The target is a bacterial VOC domain-containing protein, and the sequence shown may be just one domain of it. The binder is a minibinder of 78 residues.

Target sequence: MRIDSLDHLVLTVADVAATCTFYQRVLDMEVVTFGAGRKALAFGAQKINLHQAGREFEPKAQRPTPGSADLCFLTSVPLAQVQAHLAAAGVTITEGPVQRTGAQGPILSVYFRDPDLNLIEVSNRL

Starting binder: NSRRSAGLRALQEQTARWTRREAFDMIFIQILVAARNARERGGSVKEGVRETIRALLAIYGKKPSAQRLLRRLLRELQ

This is the structural model for those sequences.
């Protein structure tokens, strides 16, 4: 048995359109429409599928809960430029720059919140 | 735009509260990472570092010791 990668995850959100606008504007993710008008956020080789709270698609998480996620995204964009971009976008950095332990080794991270107050970490590898 | 100015001012106020040592350590780490990232992409290390220093100058706008360091580093990249 071998898992090679995470293909996608699902976020349940209070407002799909607001989430799409935030992730596109703030993190440069691509908004993808598929199926019968479902939305996803594409980046790198992964995507985040979006469910509207109260109208989730089946199959779904047992307790789909807006704001329950804590996500770390890696970028090769130097973190100083990430910080300047977040400031220009009106996004408050709640913590960092700070060193953390990533899956492949140490990372330098900044934290902020998305529209549902999910914890978002954006990091450079050290 | 007032939201953009408020965001930058908040960053500058946060970094102004750091000690000189904390600010300098963070500046050097971020410059080293920027240089490595530029080299790994096959780009100009010099231009990658300059771009990062310009962003840091904005972020440390209310930290005089960081401003002096960053301007000296820009001069040395010529």
């Amino acid at each position: 048995m071998r898992i090679d990668s995470l293909d996608h995850l699902v976020l349940t959100v209070a407002d799909v359109a607001a989430t799409c606008t935030f992730y596109q504007r703030v993190l440069d993710m691509e908004v993808v429409t598929f199926g019968a008008g479902r939305k996803a956020l594409a980046f790198g080789a992964q995507k985040i599928n979006l469910h509207q709270a109260g109208r989730e698609f089946e199959p779904k998480a047992q307790r789909p809960t807006p704001g329950s996620a804590d996500l770390c995204f890696l970028t090769s964009v130097p973190l100083a430029q990430v910080q300047a971009h977040l400031a220009a976008a009106g996004v408050t950095i709640t913590e960092g720059p700070v060193q953390r332990t990533g899956a492949q080794g140490p990372i330098l991270s900044v934290y902020f919140r998305d529209p549902d107050l999910n914890l978002i970490e954006v990091s450079n590898r050290l | 735009n007032s939201r953009r100015s408020a965001g930058l001012r908040a960053l500058q106020e946060q970094t102004a509260r750091w000690t000189r040592r904390e600010a300098f350590d963070m500046i050097f780490i971020q410059i080293l990472v920027a240089a490595r990232n530029a080299r790994e992409r096959g780009g100009s290390v010099k231009e990658g570092v300059r771009e990062t220093i310009r962003a840091l100058l904005a972020i440390y706008g209310k930290k005089p010791s960081a401003q002096r360091l960053l301007r000296r580093l820009l001069r040395e990249l010529q």

The site centres on a target helix bearing A80, Q81, Q83, A87 and A88. Around it lie loop residues S76, P78, G96, P97 and L126, and strand residues L108, N124 and R125. Binder helix 1 lies against the A87 end of the target helix, helix 3 covers the A80 end, and helix 2 runs across the neighbouring loops and strands.

All structures and binding effects here are plausible predictions, not measurements. Each trial changes the best design so far, called the reference, and is compared with it.

## Trial 1: R36->H/E51->V

The pair R36->H/E51->V is predicted to be damaging. On binder helix 2, R36 hydrogen-bonds to the backbone of target R125 and L126, whereas the shorter histidine holds no lasting contact. On helix 3, valine rests against target Q81 as the glutamate does. Losing the arginine's reach is the likelier cause, though the two changes are not separated.

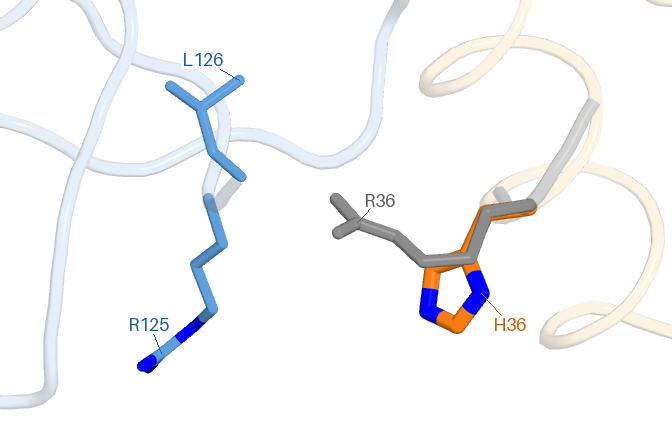
Binder change R36->H near target R125 and L126, with the old side chain gray, the new one orange and target residues blue. The close-ups each come from a single predicted structure, whose polar contacts are dashed; only those that persist from model to model count as bonds in the text.

## Trial 2: M26->A/E51->Y

With M26->A/E51->Y, computed binding goes down. M26 on helix 2 lies against target P97 and L108, a nonpolar patch that alanine no longer covers. Y51 adds a hydrogen bond from its backbone to target Q81, and binder Q14 and W18 gain contacts, while binder Q30 loses its bond to the backbone of target A80. Uncovering the patch may outweigh the gains.

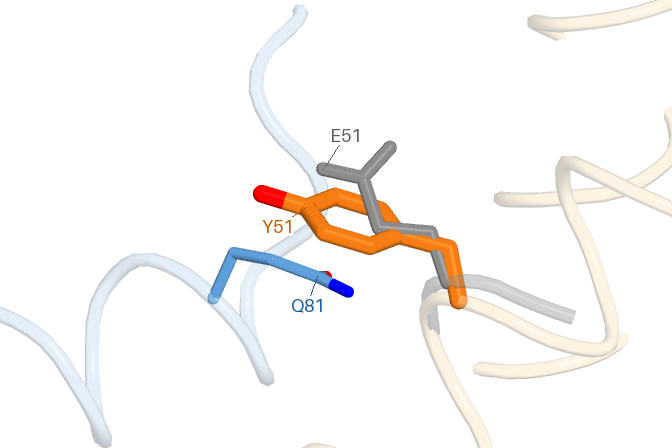
Binder change E51->Y beside target Q81.

## Trial 3: Q14->F

Q14->F, on helix 1, is predicted to be damaging. The glutamine only grazes target G96, and the phenylalanine ring settles against it, while binder E51 loses contact with target Q81. These contacts do not clearly explain the result, although an exposed loop backbone may suit a polar neighbour better.

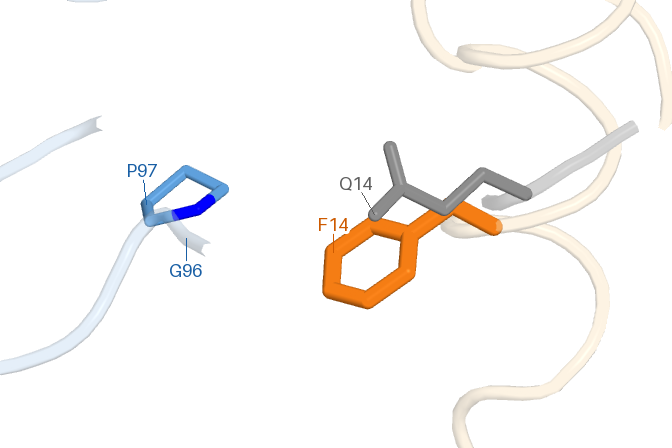
Binder change Q14->F with target G96 and P97.

## Trial 4: R4->A

R4->A is predicted to be advantageous. Near the start of helix 1, both side chains touch target A88, so no new contact accounts for the gain. Alanine favors helices, and removing a long, flexible, charged group from the edge of the interface may help. This design becomes the reference.

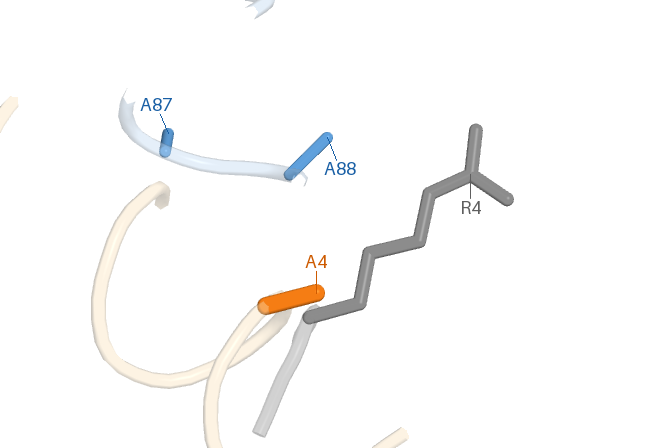
Binder change R4->A with target A87 and A88.

## Trial 5: L8->M/L11->G

Computed binding goes down sharply with L8->M/L11->G. On helix 1, methionine makes fuller contact with target A87, but glycine gives up the contact of L11 with target Q83. Binder Q14 also loses a hydrogen bond to the backbone of target G96. Glycine is the main suspect, since it both leaves a gap and tends to loosen helices.

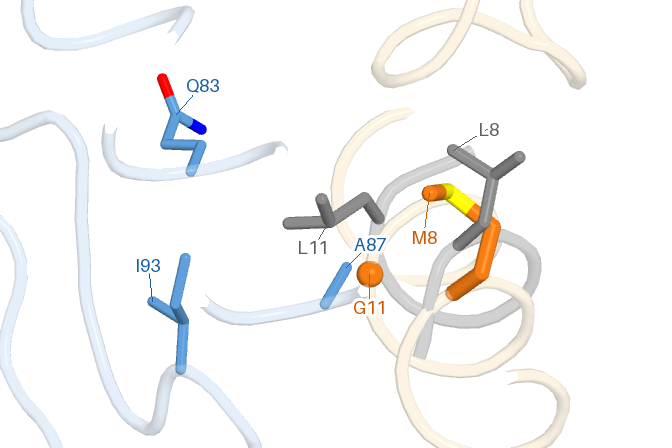
Binder changes L8->M/L11->G with target Q83, A87 and I93.

## Trial 6: A34->G

A34->G, on helix 2, is predicted to be damaging. The alanine methyl group sits against the ring of target P78, which glycine hardly reaches. Binder T52 also loses its hydrogen bond to target Q81, although R41 gains contact with target S76. Even a methyl group appears useful here, for packing, helix stability or both.

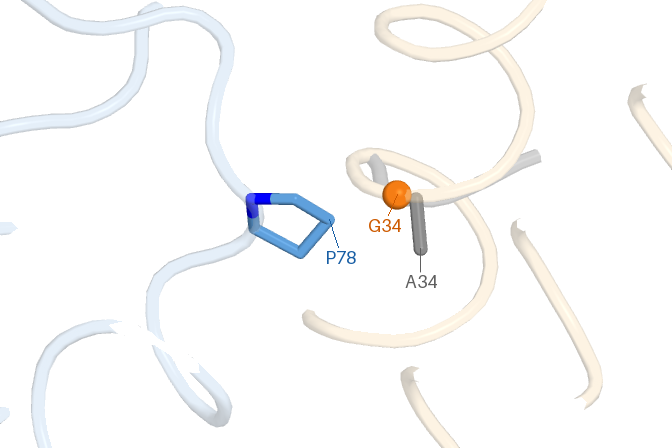
Binder change A34->G beside target P78.

## Trial 7: A4->L/E51->T

A4->L/E51->T is predicted to be tolerated. Leucine does not keep the alanine's contact with target A88, and threonine preserves the contact with target Q81. Unless the changes offset each other, neither the A88 contact nor the charge at binder position 51 matters much. With no gain, the reference keeps A4 and E51.

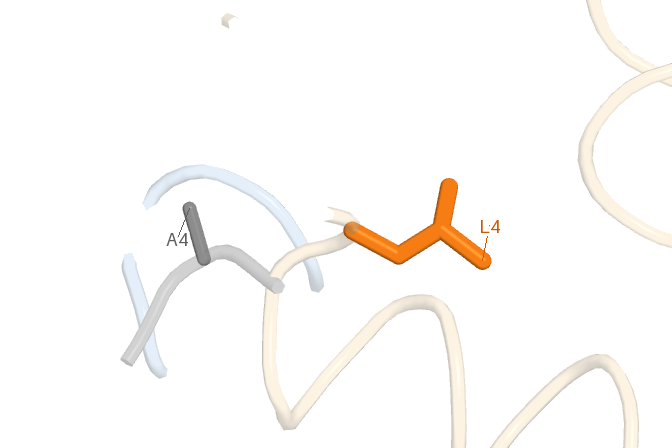
Binder change A4->L, with the old binder laid onto the new pose and no target residue near enough to draw.

## Trial 8: Q30->I/T52->W

With Q30->I/T52->W, computed binding goes down steeply. In the reference, Q30 on helix 2 lies against target A80 and L108, and T52 on helix 3 hydrogen-bonds to target Q81. The altered binder cannot be placed reliably, so its contacts are unknown. A branched isoleucine or a bulky tryptophan may fit poorly at the centre of the interface.

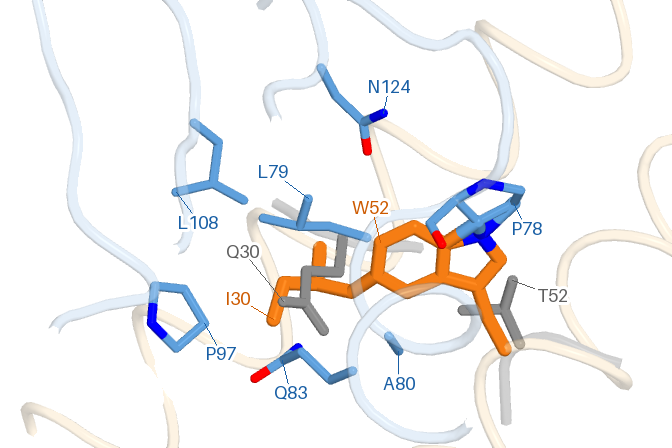
Binder changes Q30->I/T52->W with target residues including P78, A80, Q83 and L108.

## Trial 9: L11->Q

L11->Q is predicted to be damaging. Glutamine stays against target Q83, like the leucine, and adds a hydrogen bond to its backbone. An amide must shed water to enter an interface, and here the new bond may not repay that cost and the loss of nonpolar surface.

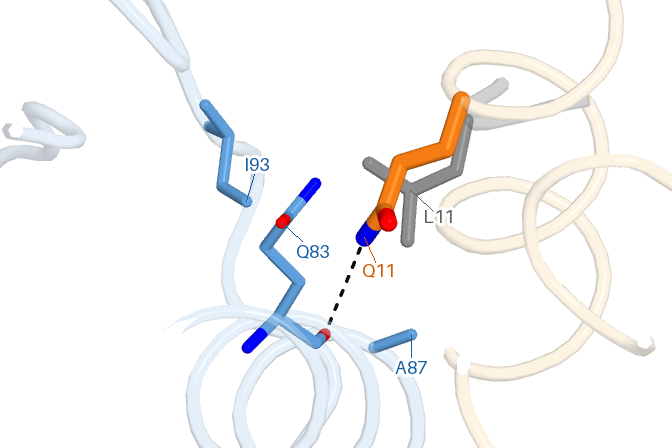
Binder change L11->Q with target Q83, A87 and I93.

## Trial 10: A4->L/L11->T

A4->L/L11->T is predicted to be severely damaging. L4 again has no stable partner, and T11 leaves target Q83 and only brushes A87. The bond from binder Q14 to the backbone of target G96 also disappears. Because A4->L is tolerated in trial 7, suspicion falls on threonine, which is short, branched near the backbone and less suited to a helix.

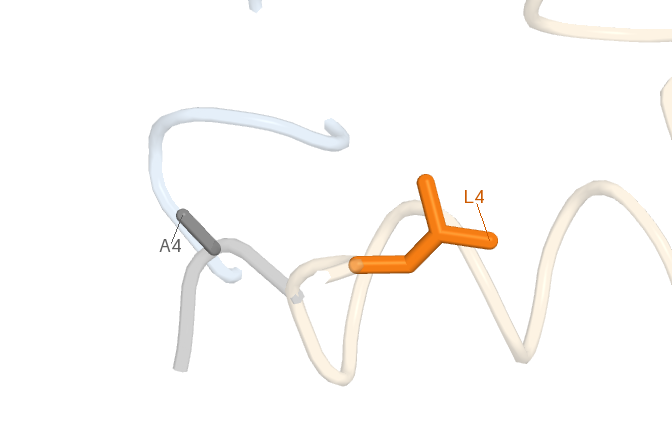
Binder change A4->L, with the old binder superimposed on the new pose and no target residue close enough to show.

## Trial 11: I59->A

Computed binding goes down a long way with I59->A. On helix 3, the isoleucine covers target A80 and Q83 in the middle of the site. With alanine, the binder's position is too uncertain for contacts to be read. This suggests that the large hydrophobic side chain anchors the complex, and it may support the binder's own fold too.

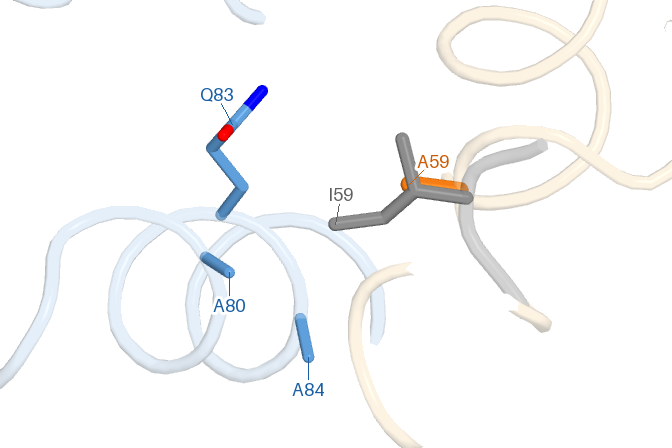
Binder change I59->A with target A80, Q83 and A84.

## Trial 12: N37->L

With N37->L, on helix 2, computed binding goes up substantially. Asparagine touches target S76 and hydrogen-bonds to its backbone. Leucine gives up that bond but spans both S76 and P78, while binder Q14 moves its hydrogen bond from the backbone of target G96 to that of I93. Nonpolar contact with the proline ring seems worth more than the lost bond. L37 is carried into the new reference.

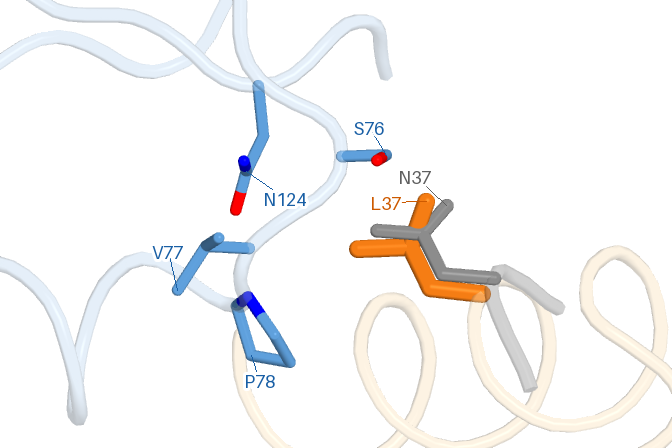
Binder change N37->L with target S76, V77, P78 and N124.

## Trial 13: G7->A/L11->Q

G7->A/L11->Q is predicted to be advantageous. On helix 1, G7 scarcely meets target A87, whereas alanine fits against A87 and G90. Q11 keeps the leucine's contacts with target Q83 and I93, and hydrogen-bonds to both the backbone and side chain of Q83. Binder L8 now rests on target A87, and Q14 returns from the backbone of target I93 to that of G96.

Both changes enter the reference. Since L11->Q alone lowers computed binding in trial 9, alanine may supply the gain, or it may steady the helix so that glutamine fits better. L37 is also present now, so neither change can be credited alone.

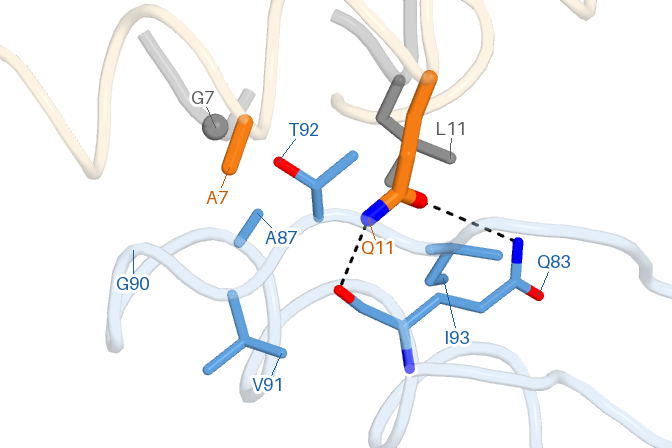
Binder changes G7->A/L11->Q with target residues including Q83, A87, G90 and I93.

## Trial 14: L8->A

L8->A leaves computed binding about level. Alanine retains little of the leucine's contact with target A87, and binder Q11 loses its bond to the side chain of target Q83. Neither interaction seems essential, perhaps because binder A7 still covers target A87. The reference keeps L8.

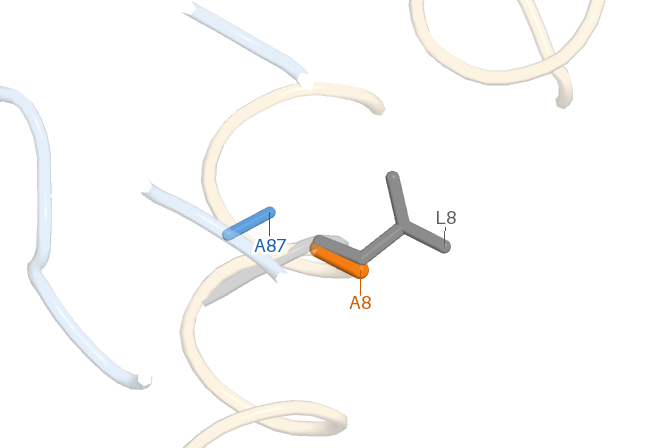
Binder change L8->A beside target A87.

## Trial 15: R3->L

R3->L is predicted to be tolerated. At the tip of helix 1, either side chain only skims target G90, which probably explains why trading a charge for a hydrophobic group matters so little. The change is not kept.

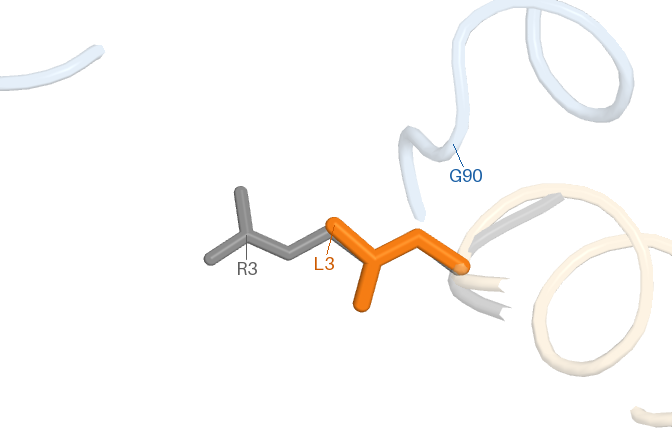
Binder change R3->L near target G90.

## Trial 16: A55->S

With A55->S, on helix 3, computed binding is essentially unchanged. Serine maintains the contact with target A80 and also touches Q81, but its hydroxyl makes no hydrogen bond to the target. Either small residue appears to fit, and A55 stays.

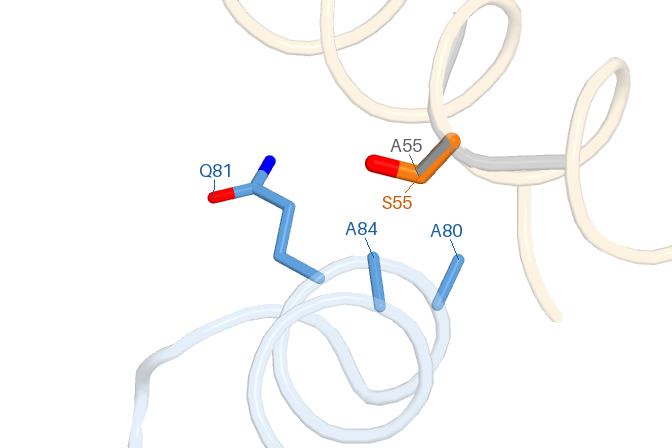
Binder change A55->S with target A80, Q81 and A84.

## Trial 17: L56->P

L56->P is predicted to be highly damaging. The leucine's contact with target A80 vanishes and the binder shifts. Binder A55 also leaves target A80, Q30 leaves target L108, and Q11 loses its bond to the side chain of target Q83. Proline lacks the backbone NH that a helix needs, so distortion of helix 3 could explain losses across all three helices.

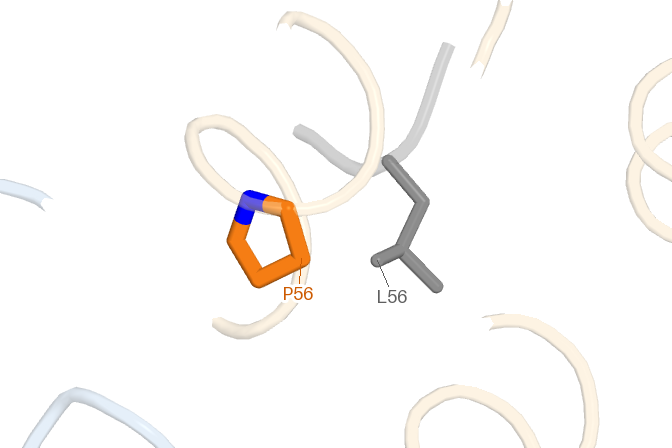
Binder change L56->P, with the old binder overlaid on the new pose and no target residue within drawing range.

## Trial 18: G48->L

G48->L, on helix 3, is predicted to be tolerated. Glycine makes only glancing contact with target Q81, while leucine reaches P78. The new contact may add little because binder A34 and L37 already cover that proline. The reference retains G48.

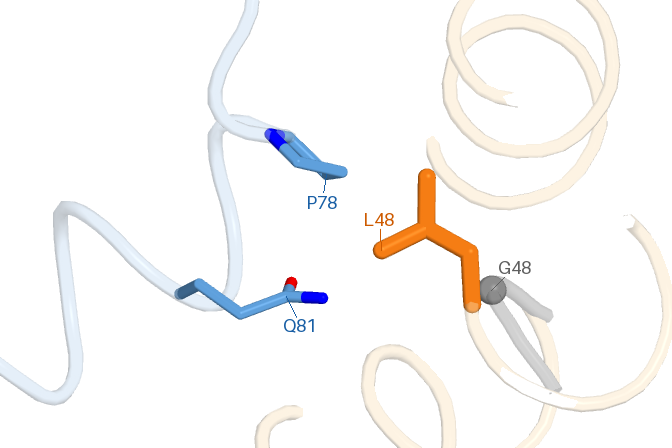
Binder change G48->L with target P78 and Q81.

## Trial 19: Q14->R

Computed binding holds roughly steady with Q14->R. The glutamine's hydrogen bond to the backbone of target G96 gives way to one from arginine to the backbone of target T94. Together with trial 3, this suggests that the position suits a flexible hydrogen-bond donor, with some freedom in its partner. Q14 remains.

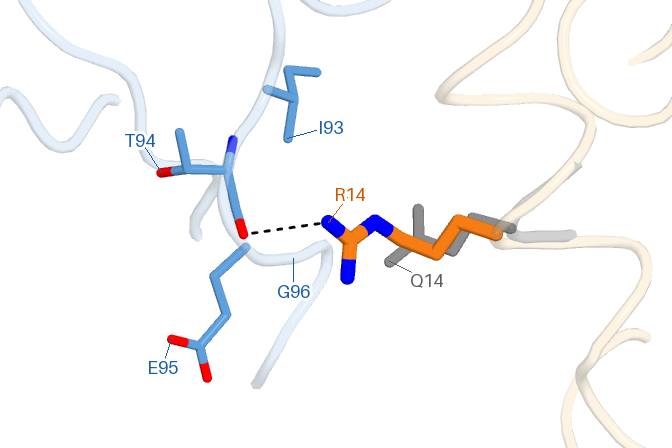
Binder change Q14->R with target I93, T94, E95 and G96.

## What the target wants from a binder

The best design is the reference from trial 13, carrying R4->A/G7->A/L11->Q/N37->L. Its computed binding is far above that of the start, and its interface is predicted with confidence.

Final binder: NSRASAALRAQQEQTARWTRREAFDMIFIQILVAARLARERGGSVKEGVRETIRALLAIYGKKPSAQRLLRRLLRELQ

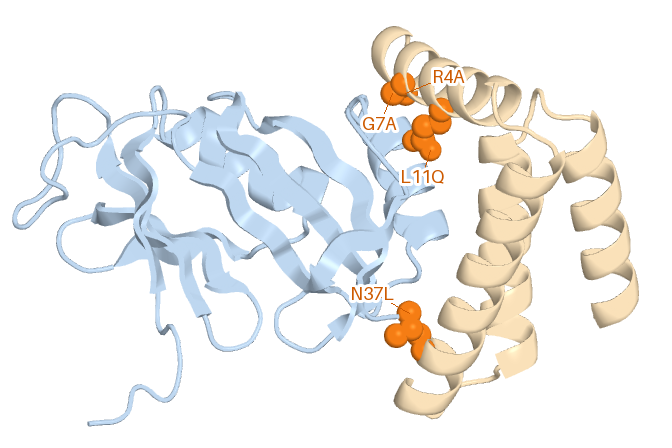
The final complex, with the target pale blue, the binder pale orange and side chains that differ from the start as orange spheres.

The predictions favor nonpolar cover over target P78 and A80. On the binder, this means leucine at 37, the clearest gain from a single change, with alanine at 34 and the large hydrophobic I59 on an unbroken helix 3. They also support keeping nonpolar M26 against target P97 and L108, the long donor R36 at the backbone of target R125 and L126, and polar Q30 and T52 beside target Q83 and Q81, although the evidence for these four comes only from paired changes.

On binder helix 1, the predictions favor alanine over arginine at 4 and a flexible donor at 14. Position 11 calls for a side chain long enough to reach target Q83, either leucine or, in the company of A7 and L37, glutamine. Binder positions 3, 8, 48 and 55, and probably 51, allow some variation.

The choices to avoid in the binder are proline at 56, alanine at 59, glycine at 34, phenylalanine at 14 and probably glycine or threonine at 11. An extra contact or hydrogen bond does not by itself raise predicted binding, which appears to depend more on close nonpolar fit supported by stable helices.